Client: What is the target?

Consultant: A protein from Amylolactobacillus with a ribosomal protein eL8/eL30/eS12/Gadd45 domain. The site spans helices, a strand and neighbouring loops. All structures and outcomes here are computed, and none comes from an experiment.

Client: Here is the target sequence: MIDNKQKVLNLLGLAQKAGKVISGTEMVAHAIQGKTVNLVLLASDSSENTIKEFAFLSDKFQIQLVSTFSSQEISDALGKKRKVVAVQDRGFSRAMLDKLNKECD

And the starting nanobody, numbered sequentially like the target: QVQLVESGGGLVQAGASLRLSCAASGSLSDIISINMGWYRQAPGKQRELVAAIDANYGGRNYADSVKGRFTISRDRAKNMVYLQMNSLKPEDTAVYYCNFRYVVRGELYDSWGQGTQVTVSS

The predicted pose of the binder on its target:
Amino acid sequence: MIDNKQKVLNLLGLAQKAGKVISGTEMVAHAIQGKTVNLVLLASDSSENTIKEFAFLSDKFQIQLVSTFSSQEISDALGKKRKVVAVQDRGFSRAMLDKLNKECD
Amino acid sequence: QVQLVESGGGLVQAGASLRLSCAASGSLSDIISINMGWYRQAPGKQRELVAAIDANYGGRNYADSVKGRFTISRDRAKNMVYLQMNSLKPEDTAVYYCNFRYVVRGELYDSWGQGTQVTVSS
Repeated sequence: MIDNKQKVLNLLGLAQKAGKVISGTEMVAHAIQGKTVNLVLLASDSSENTIKEFAFLSDKFQIQLVSTFSSQEISDALGKKRKVVAVQDRGFSRAMLDKLNKECD
Repeated sequence: QVQLVESGGGLVQAGASLRLSCAASGSLSDIISINMGWYRQAPGKQRELVAAIDANYGGRNYADSVKGRFTISRDRAKNMVYLQMNSLKPEDTAVYYCNFRYVVRGELYDSWGQGTQVTVSS
């Protein structure tokens, strides 16, 4: 049985195949400031400076930020080594957030 | 800035259950919450993550040694985080610490509770 965390990672992979994922610290930071992304996934094992940067940016520009997944989990889902990624699609972002909320209670 | 108080520890027999509680209080305005969690430290060992929950969206992570036995949850209205510990083993004996990780004024902080002792006898 696939748990909700794995379902979110599967959706991330599908979003990437659909061309709806931006990755990399500089690219994602720029996209947050332009408000062109709906959801940011920040690897849970990111450096303190990276966590501070993306927490600040996501709060300032009111972009949803999730730090549930490790860099290994994100990288496995995308087939590439990644620590910070963003989703540029309302549908994928809503589906991902809904599955995380169900896991919460 | 954020104070954490744990409760619920004690001495129990192997196979028993305990529920730990963590109450958060203090200056909660203008903070950006990252996650909350439980760590434990046994004598002579390093502190290890037991369970964590994302502060905003509820994604949960568990140490392999506790998966299927422990459950982290939170009550946002009461500013509480819980750890339900089932099927306790002597190896779970440790001081359990609540942790809250957050950003305020551009700096990252970890607040820790005082710890609560859990002792599991065989």

Does Arg60→Phe, in the binder's CDR2, give the target a stronger predicted partner?

Consultant: No, a much weaker one. Arg60 forms a salt bridge with target Asp105 and hydrogen-bonds to the backbone of Glu103 and Cys104. Phenylalanine keeps only the packing, so this acidic tail probably prefers a polar neighbour.

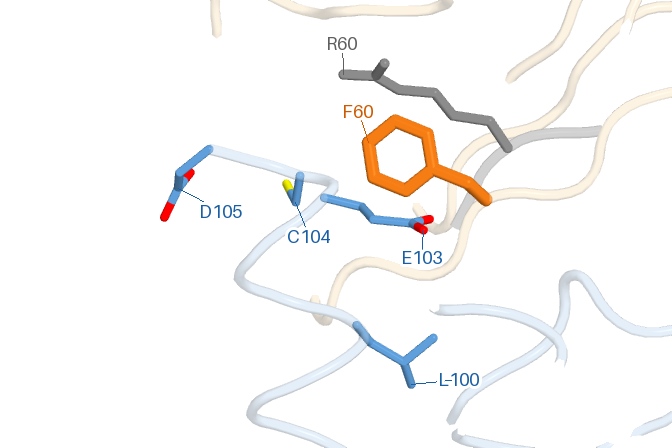
Arg60→Phe near target Glu103, Cys104 and Asp105, with the old side chain gray, the new one orange and target residues blue. Throughout, dashed lines are the polar contacts of just the one model drawn; the discussion ignores those that don't recur across predictions.

Client: Is Ile34→Thr, in CDR1, predicted to bind better, worse or the same?

Consultant: Far worse. Ile34 rests against target Ile51, while the threonine variant has no reliable docked position. A smaller, polar side chain likely suits that hydrophobic spot poorly.

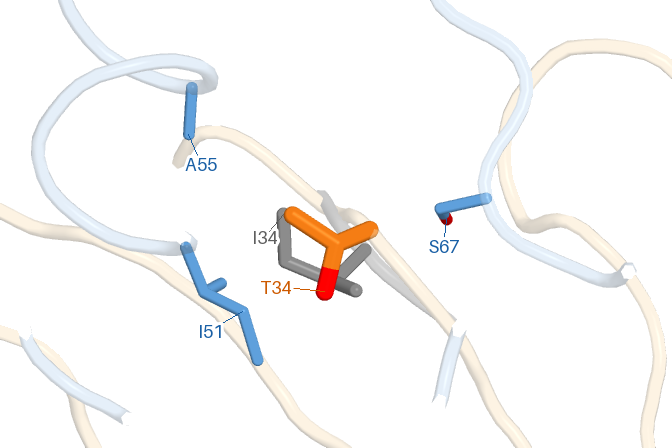
Ile34→Thr near target Ile51, Ala55 and Ser67.

Client: Is Gly58→Leu, in CDR2, harmful or helpful to the modelled complex?

Consultant: Helpful, and this variant becomes the parent sequence. Glycine grazes target Leu100, Glu103 and Cys104, and leucine only grazes Leu100 and Asn101. The benefit may be indirect: binder Asn35 gains a hydrogen bond to target Ser67, and binder Ile34 shifts from target Ile51 to Ala55.

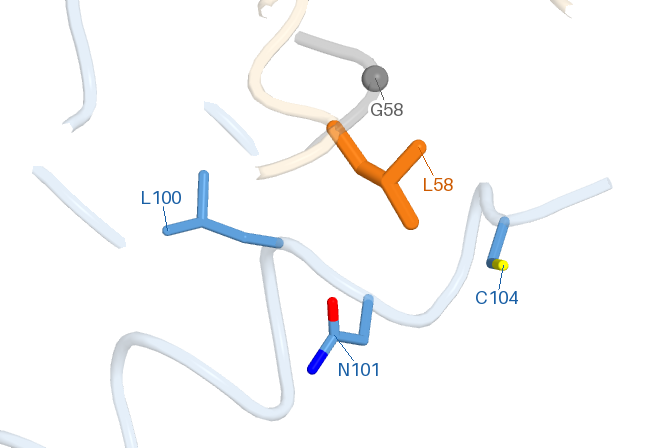
Gly58→Leu near target Leu100, Asn101 and Cys104.

Client: Good or bad for predicted binding: Tyr57→Ile, next door?

Consultant: Good, so it is carried forward. Tyrosine by now only brushes target Leu100, whereas isoleucine packs against Cys104. Binder Asp54 also gains a hydrogen bond to the target's Thr68 backbone. A more compact hydrophobic residue may let the loop settle better.

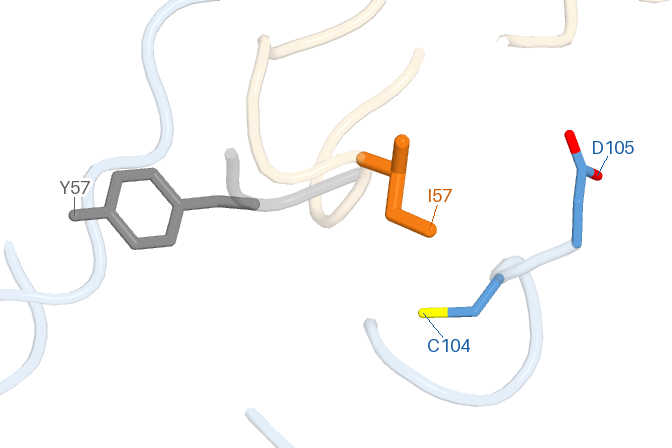
Tyr57→Ile near target Cys104 and Asp105, with the old binder laid onto the new pose.

Client: Does Asp54→Asn, also in CDR2, make a stronger predicted partner than the parent sequence?

Consultant: No, a far weaker one. Asp54 lies against target Val66 and hydrogen-bonds to both side chain and backbone of Ser67 and Thr68. Asparagine keeps much of this but loses the Thr68 backbone bond. A charged carboxylate is probably the better acceptor for these clustered donors.

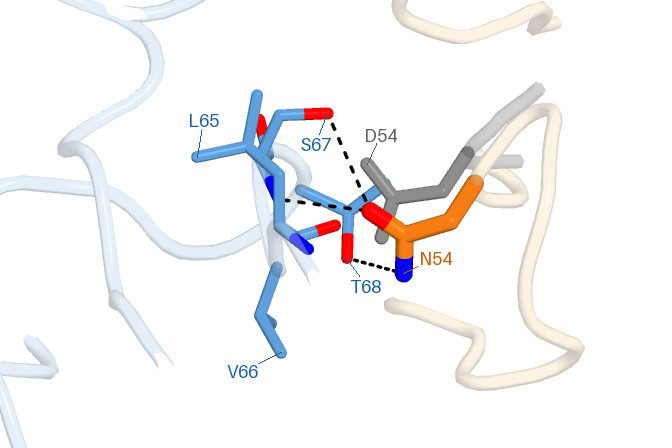
Asp54→Asn beside target Val66, Ser67 and Thr68.

Client: Together, are Ile32→Pro, Asp54→Glu, Leu58→Ile and Val103→Ser better, worse or the same for predicted binding?

Consultant: Much worse, with no dependable pose. In the parent sequence, Ile32 in CDR1 meets target Ala55 and Asp59, Asp54 bonds to target Ser67 and Thr68, Leu58 meets target Gln64 and Leu100, and Val103 in CDR3 meets target Lys52. No single substitution can be blamed.

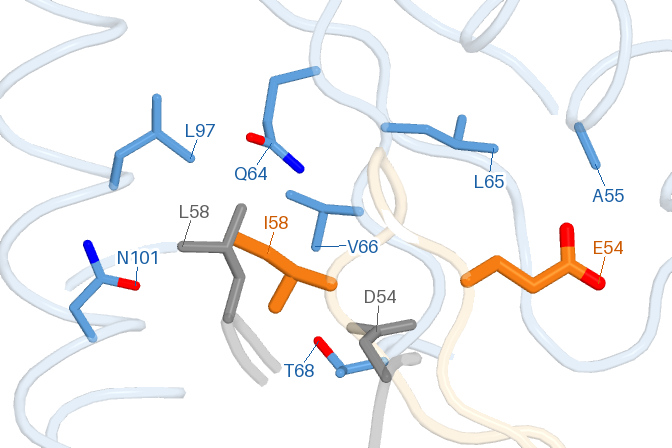
Leu58→Ile and Asp54→Glu near target Gln64, Val66, Thr68 and Leu97.

Client: Is Ile34→Leu harmful or helpful in the predictions?

Consultant: Harmful. Both side chains touch target Ala55, and leucine adds a backbone hydrogen bond to target Ser67. However, binder Glu107 ends up near target Glu48, where the like charges may repel. Shape appears to matter here as well as hydrophobicity.

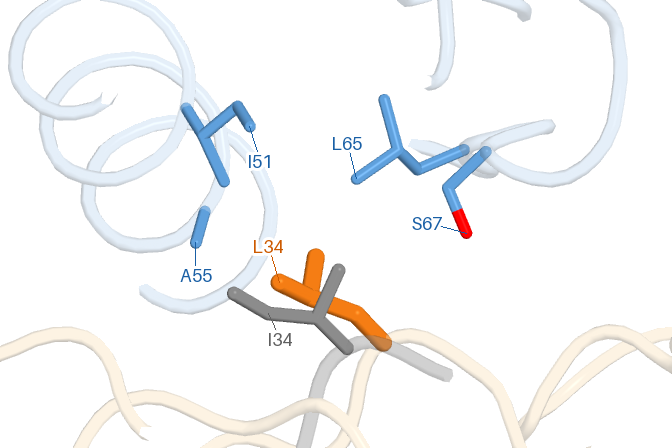
Ile34→Leu near target Ile51, Ala55 and Ser67.

Client: Good or bad for predicted binding: Arg60→Ser?

Consultant: Good, and it joins the parent sequence. Arginine's salt bridges with target Glu103 and Asp105 disappear, and serine just skims target Lys5, Thr68, Phe69 and Cys104. Binder Ile57 gains packing with target Leu100, which may compensate. Unlike phenylalanine, serine keeps the position polar.

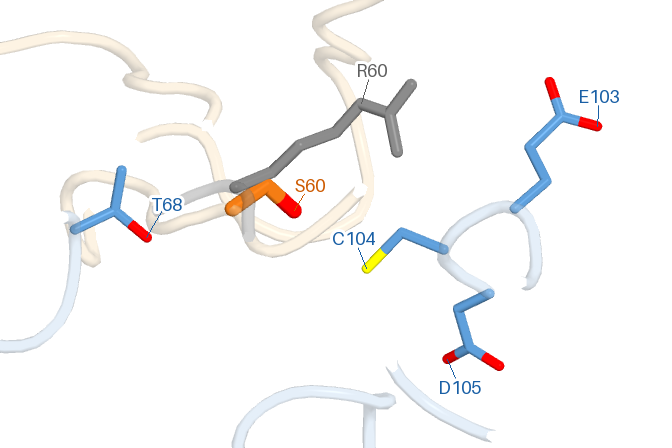
Arg60→Ser near target Thr68, Glu103, Cys104 and Asp105.

Client: Is the target predicted to get a stronger partner from Val104→Ser, in CDR3?

Consultant: No, a much weaker one. Neither side chain makes lasting contact with the target, but binder Asp54 loses its hold on target Thr68. The effect looks indirect, perhaps through loop shape.

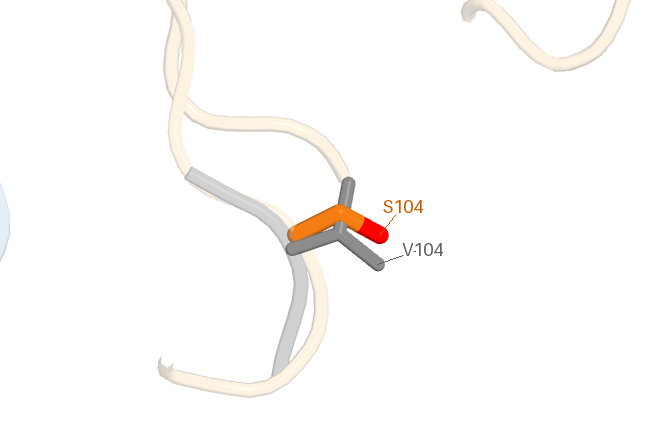
Val104→Ser, with no target residue close enough to draw.

Client: Is Leu108→Asn, in the same loop, better, worse or the same for predicted binding?

Consultant: Far worse. Leu108 nestles against Glu48, Ile51 and Lys52 on a target helix, and with asparagine no convincing complex forms. A polar amide is probably a poor cover for Ile51 and the hydrocarbon stems of its charged neighbours.

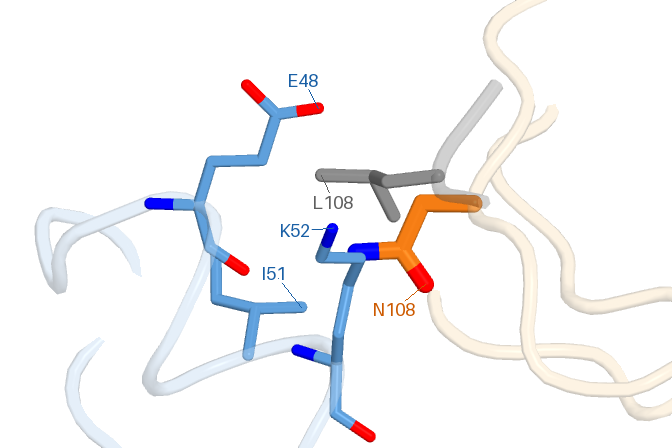
Leu108→Asn near target Glu48, Ile51 and Lys52, with the variant laid onto the earlier design's pose.

Client: Is Ser60→Ala harmful or helpful to the computed complex?

Consultant: Very harmful. Serine's light contacts shrink to a brush with target Lys5, and binder Asp54 loses its bond to the target's Thr68 backbone. This fits a preference for polarity at position 60, though such faint contacts hardly explain the size of the drop.

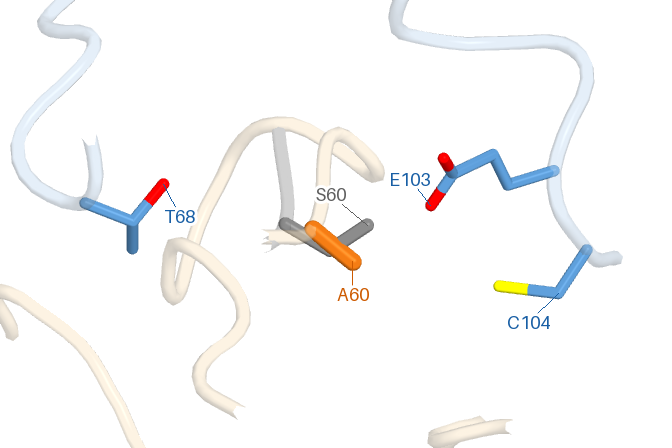
Ser60→Ala near target Thr68, Glu103 and Cys104.

Client: Good or bad for predicted binding: Leu58→Val?

Consultant: Very bad. Leu58 now packs against target Asn101 and Lys102 and makes a backbone hydrogen bond with Leu100. Valine loses that bond and shifts toward Glu103 and Cys104, while binder Asp54 again releases the target's Thr68 backbone. Branching close to the backbone may distort the loop.

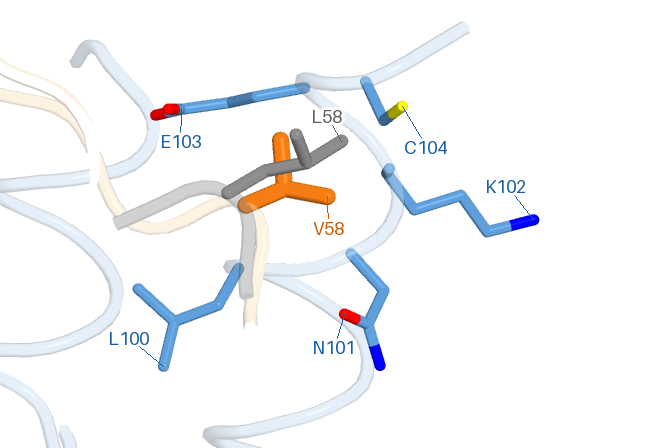
Leu58→Val beside target Leu100, Asn101, Lys102, Glu103 and Cys104.

Client: Does Ile57→Asn yield a stronger predicted partner?

Consultant: No, a far weaker one. Ile57 now sits against target Gln64, Val66 and Leu100, where asparagine finds no stable contact. Binder Asp54 also loses target Val66 and Ser67. This largely hydrophobic patch seems to need a nonpolar partner.

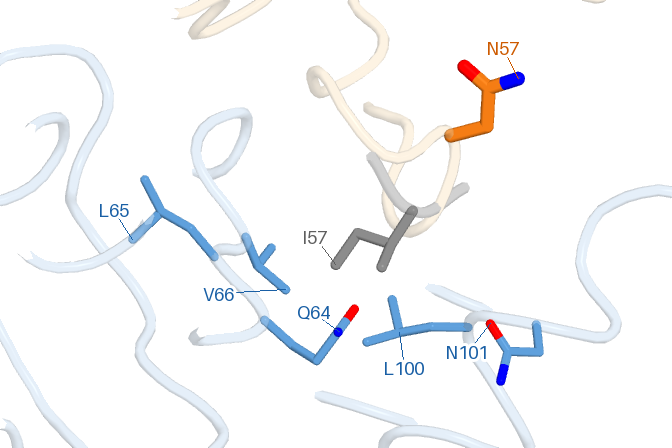
Ile57→Asn near target Gln64, Val66 and Leu100.

Client: Is a variant with Asp30→Ser, Ile57→Pro, Ser60→Arg and Val104→Ser predicted to be better, worse or the same?

Consultant: Better, and all four are carried forward. Proline keeps isoleucine's contacts and adds target Leu65 and Leu97, while binder Asn56 gains a backbone hydrogen bond with target Leu65. Where serine barely reached, Arg60 bonds to the backbone of target Leu100, Lys102 and Glu103, though binder Leu58 loses its own Leu100 bond. Binder positions 30 and 104 have no steady contact before or after. Credit cannot be divided, and since Val104→Ser hurt alone, context seems to matter.

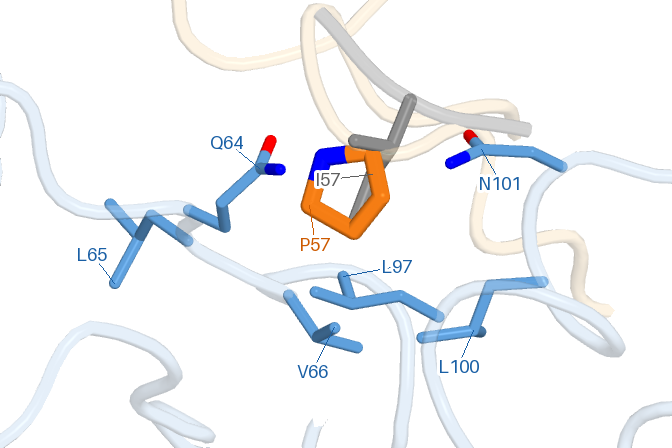
Ile57→Pro among target Gln64, Leu65, Val66, Leu97 and Leu100.

Client: Is Asp54→Gln harmful or helpful in the model?

Consultant: Severely harmful. Aspartate's network with target Ser67 and Thr68 gives way to an uncertain pose. Glutamine is longer and neutral, and as asparagine also fared badly, the short carboxylate is likely what fits.

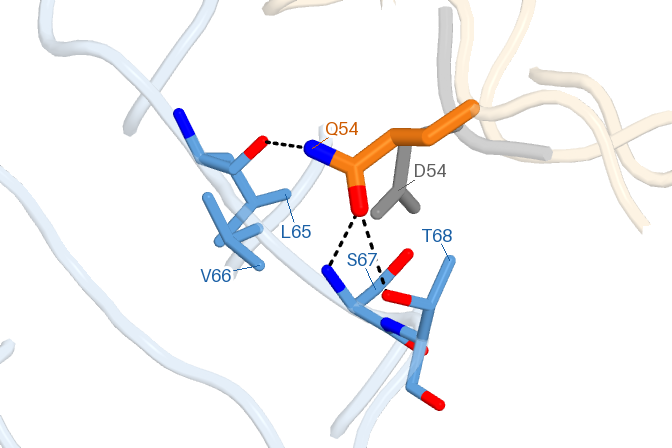
Asp54→Gln beside target Val66, Ser67 and Thr68.

Client: Good or bad for predicted binding: Ile32→Tyr?

Consultant: Neither, so the parent sequence keeps isoleucine. Both side chains lie against target Ala55 and Asp59, although binder Val103 loses contact with target Lys52. There seems to be room for a ring, with no clear reward.

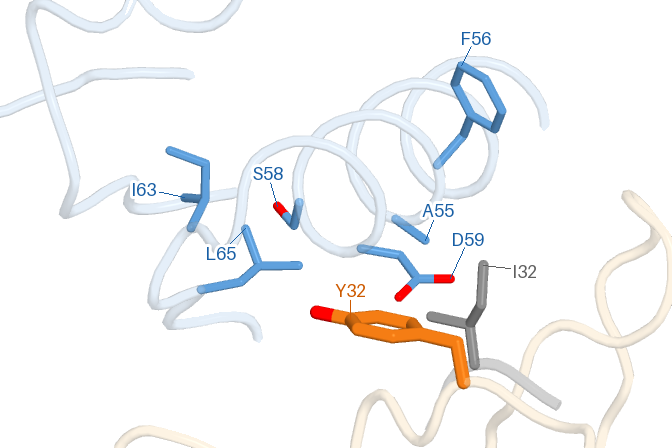
Ile32→Tyr near target Ala55, Phe56 and Asp59.

Client: Which design comes out best overall?

Consultant: The one differing from the start by Asp30→Ser, Tyr57→Pro, Gly58→Leu and Val104→Ser, with Arg60 restored. It is predicted to bind far better than the start, with a confidently modelled interface.

Its sequence is: QVQLVESGGGLVQAGASLRLSCAASGSLSSIISINMGWYRQAPGKQRELVAAIDANPLGRNYADSVKGRFTISRDRAKNMVYLQMNSLKPEDTAVYYCNFRYVSRGELYDSWGQGTQVTVSS

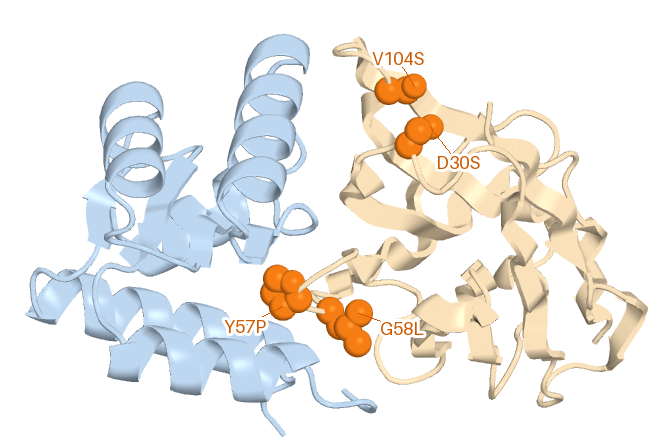
The final complex, with the target pale blue, the binder pale orange and side chains that differ from the start as orange spheres.

Client: What does this target want from a binder?

Consultant: The predictions favor a CDR2 anchored by Asp54 on target Ser67 and Thr68, supported by binder Asn35 and Asn61. They favor a compact nonpolar residue at binder position 57, proline or isoleucine, against target Val66 and Leu100, with leucine at 58 and a polar serine or arginine at 60, depending on its neighbours.

On the target helix bearing Ile51, Lys52 and Ala55, they favor hydrophobic cover from binder Ile34 and Leu108, alongside a salt bridge from binder Glu107 to target Lys52. Binder position 32 accepts isoleucine or tyrosine.

In the binder, they argue against amides at 54, 57 or 108, threonine or leucine at 34, valine at 58, phenylalanine or alanine at 60, and Val104→Ser on its own.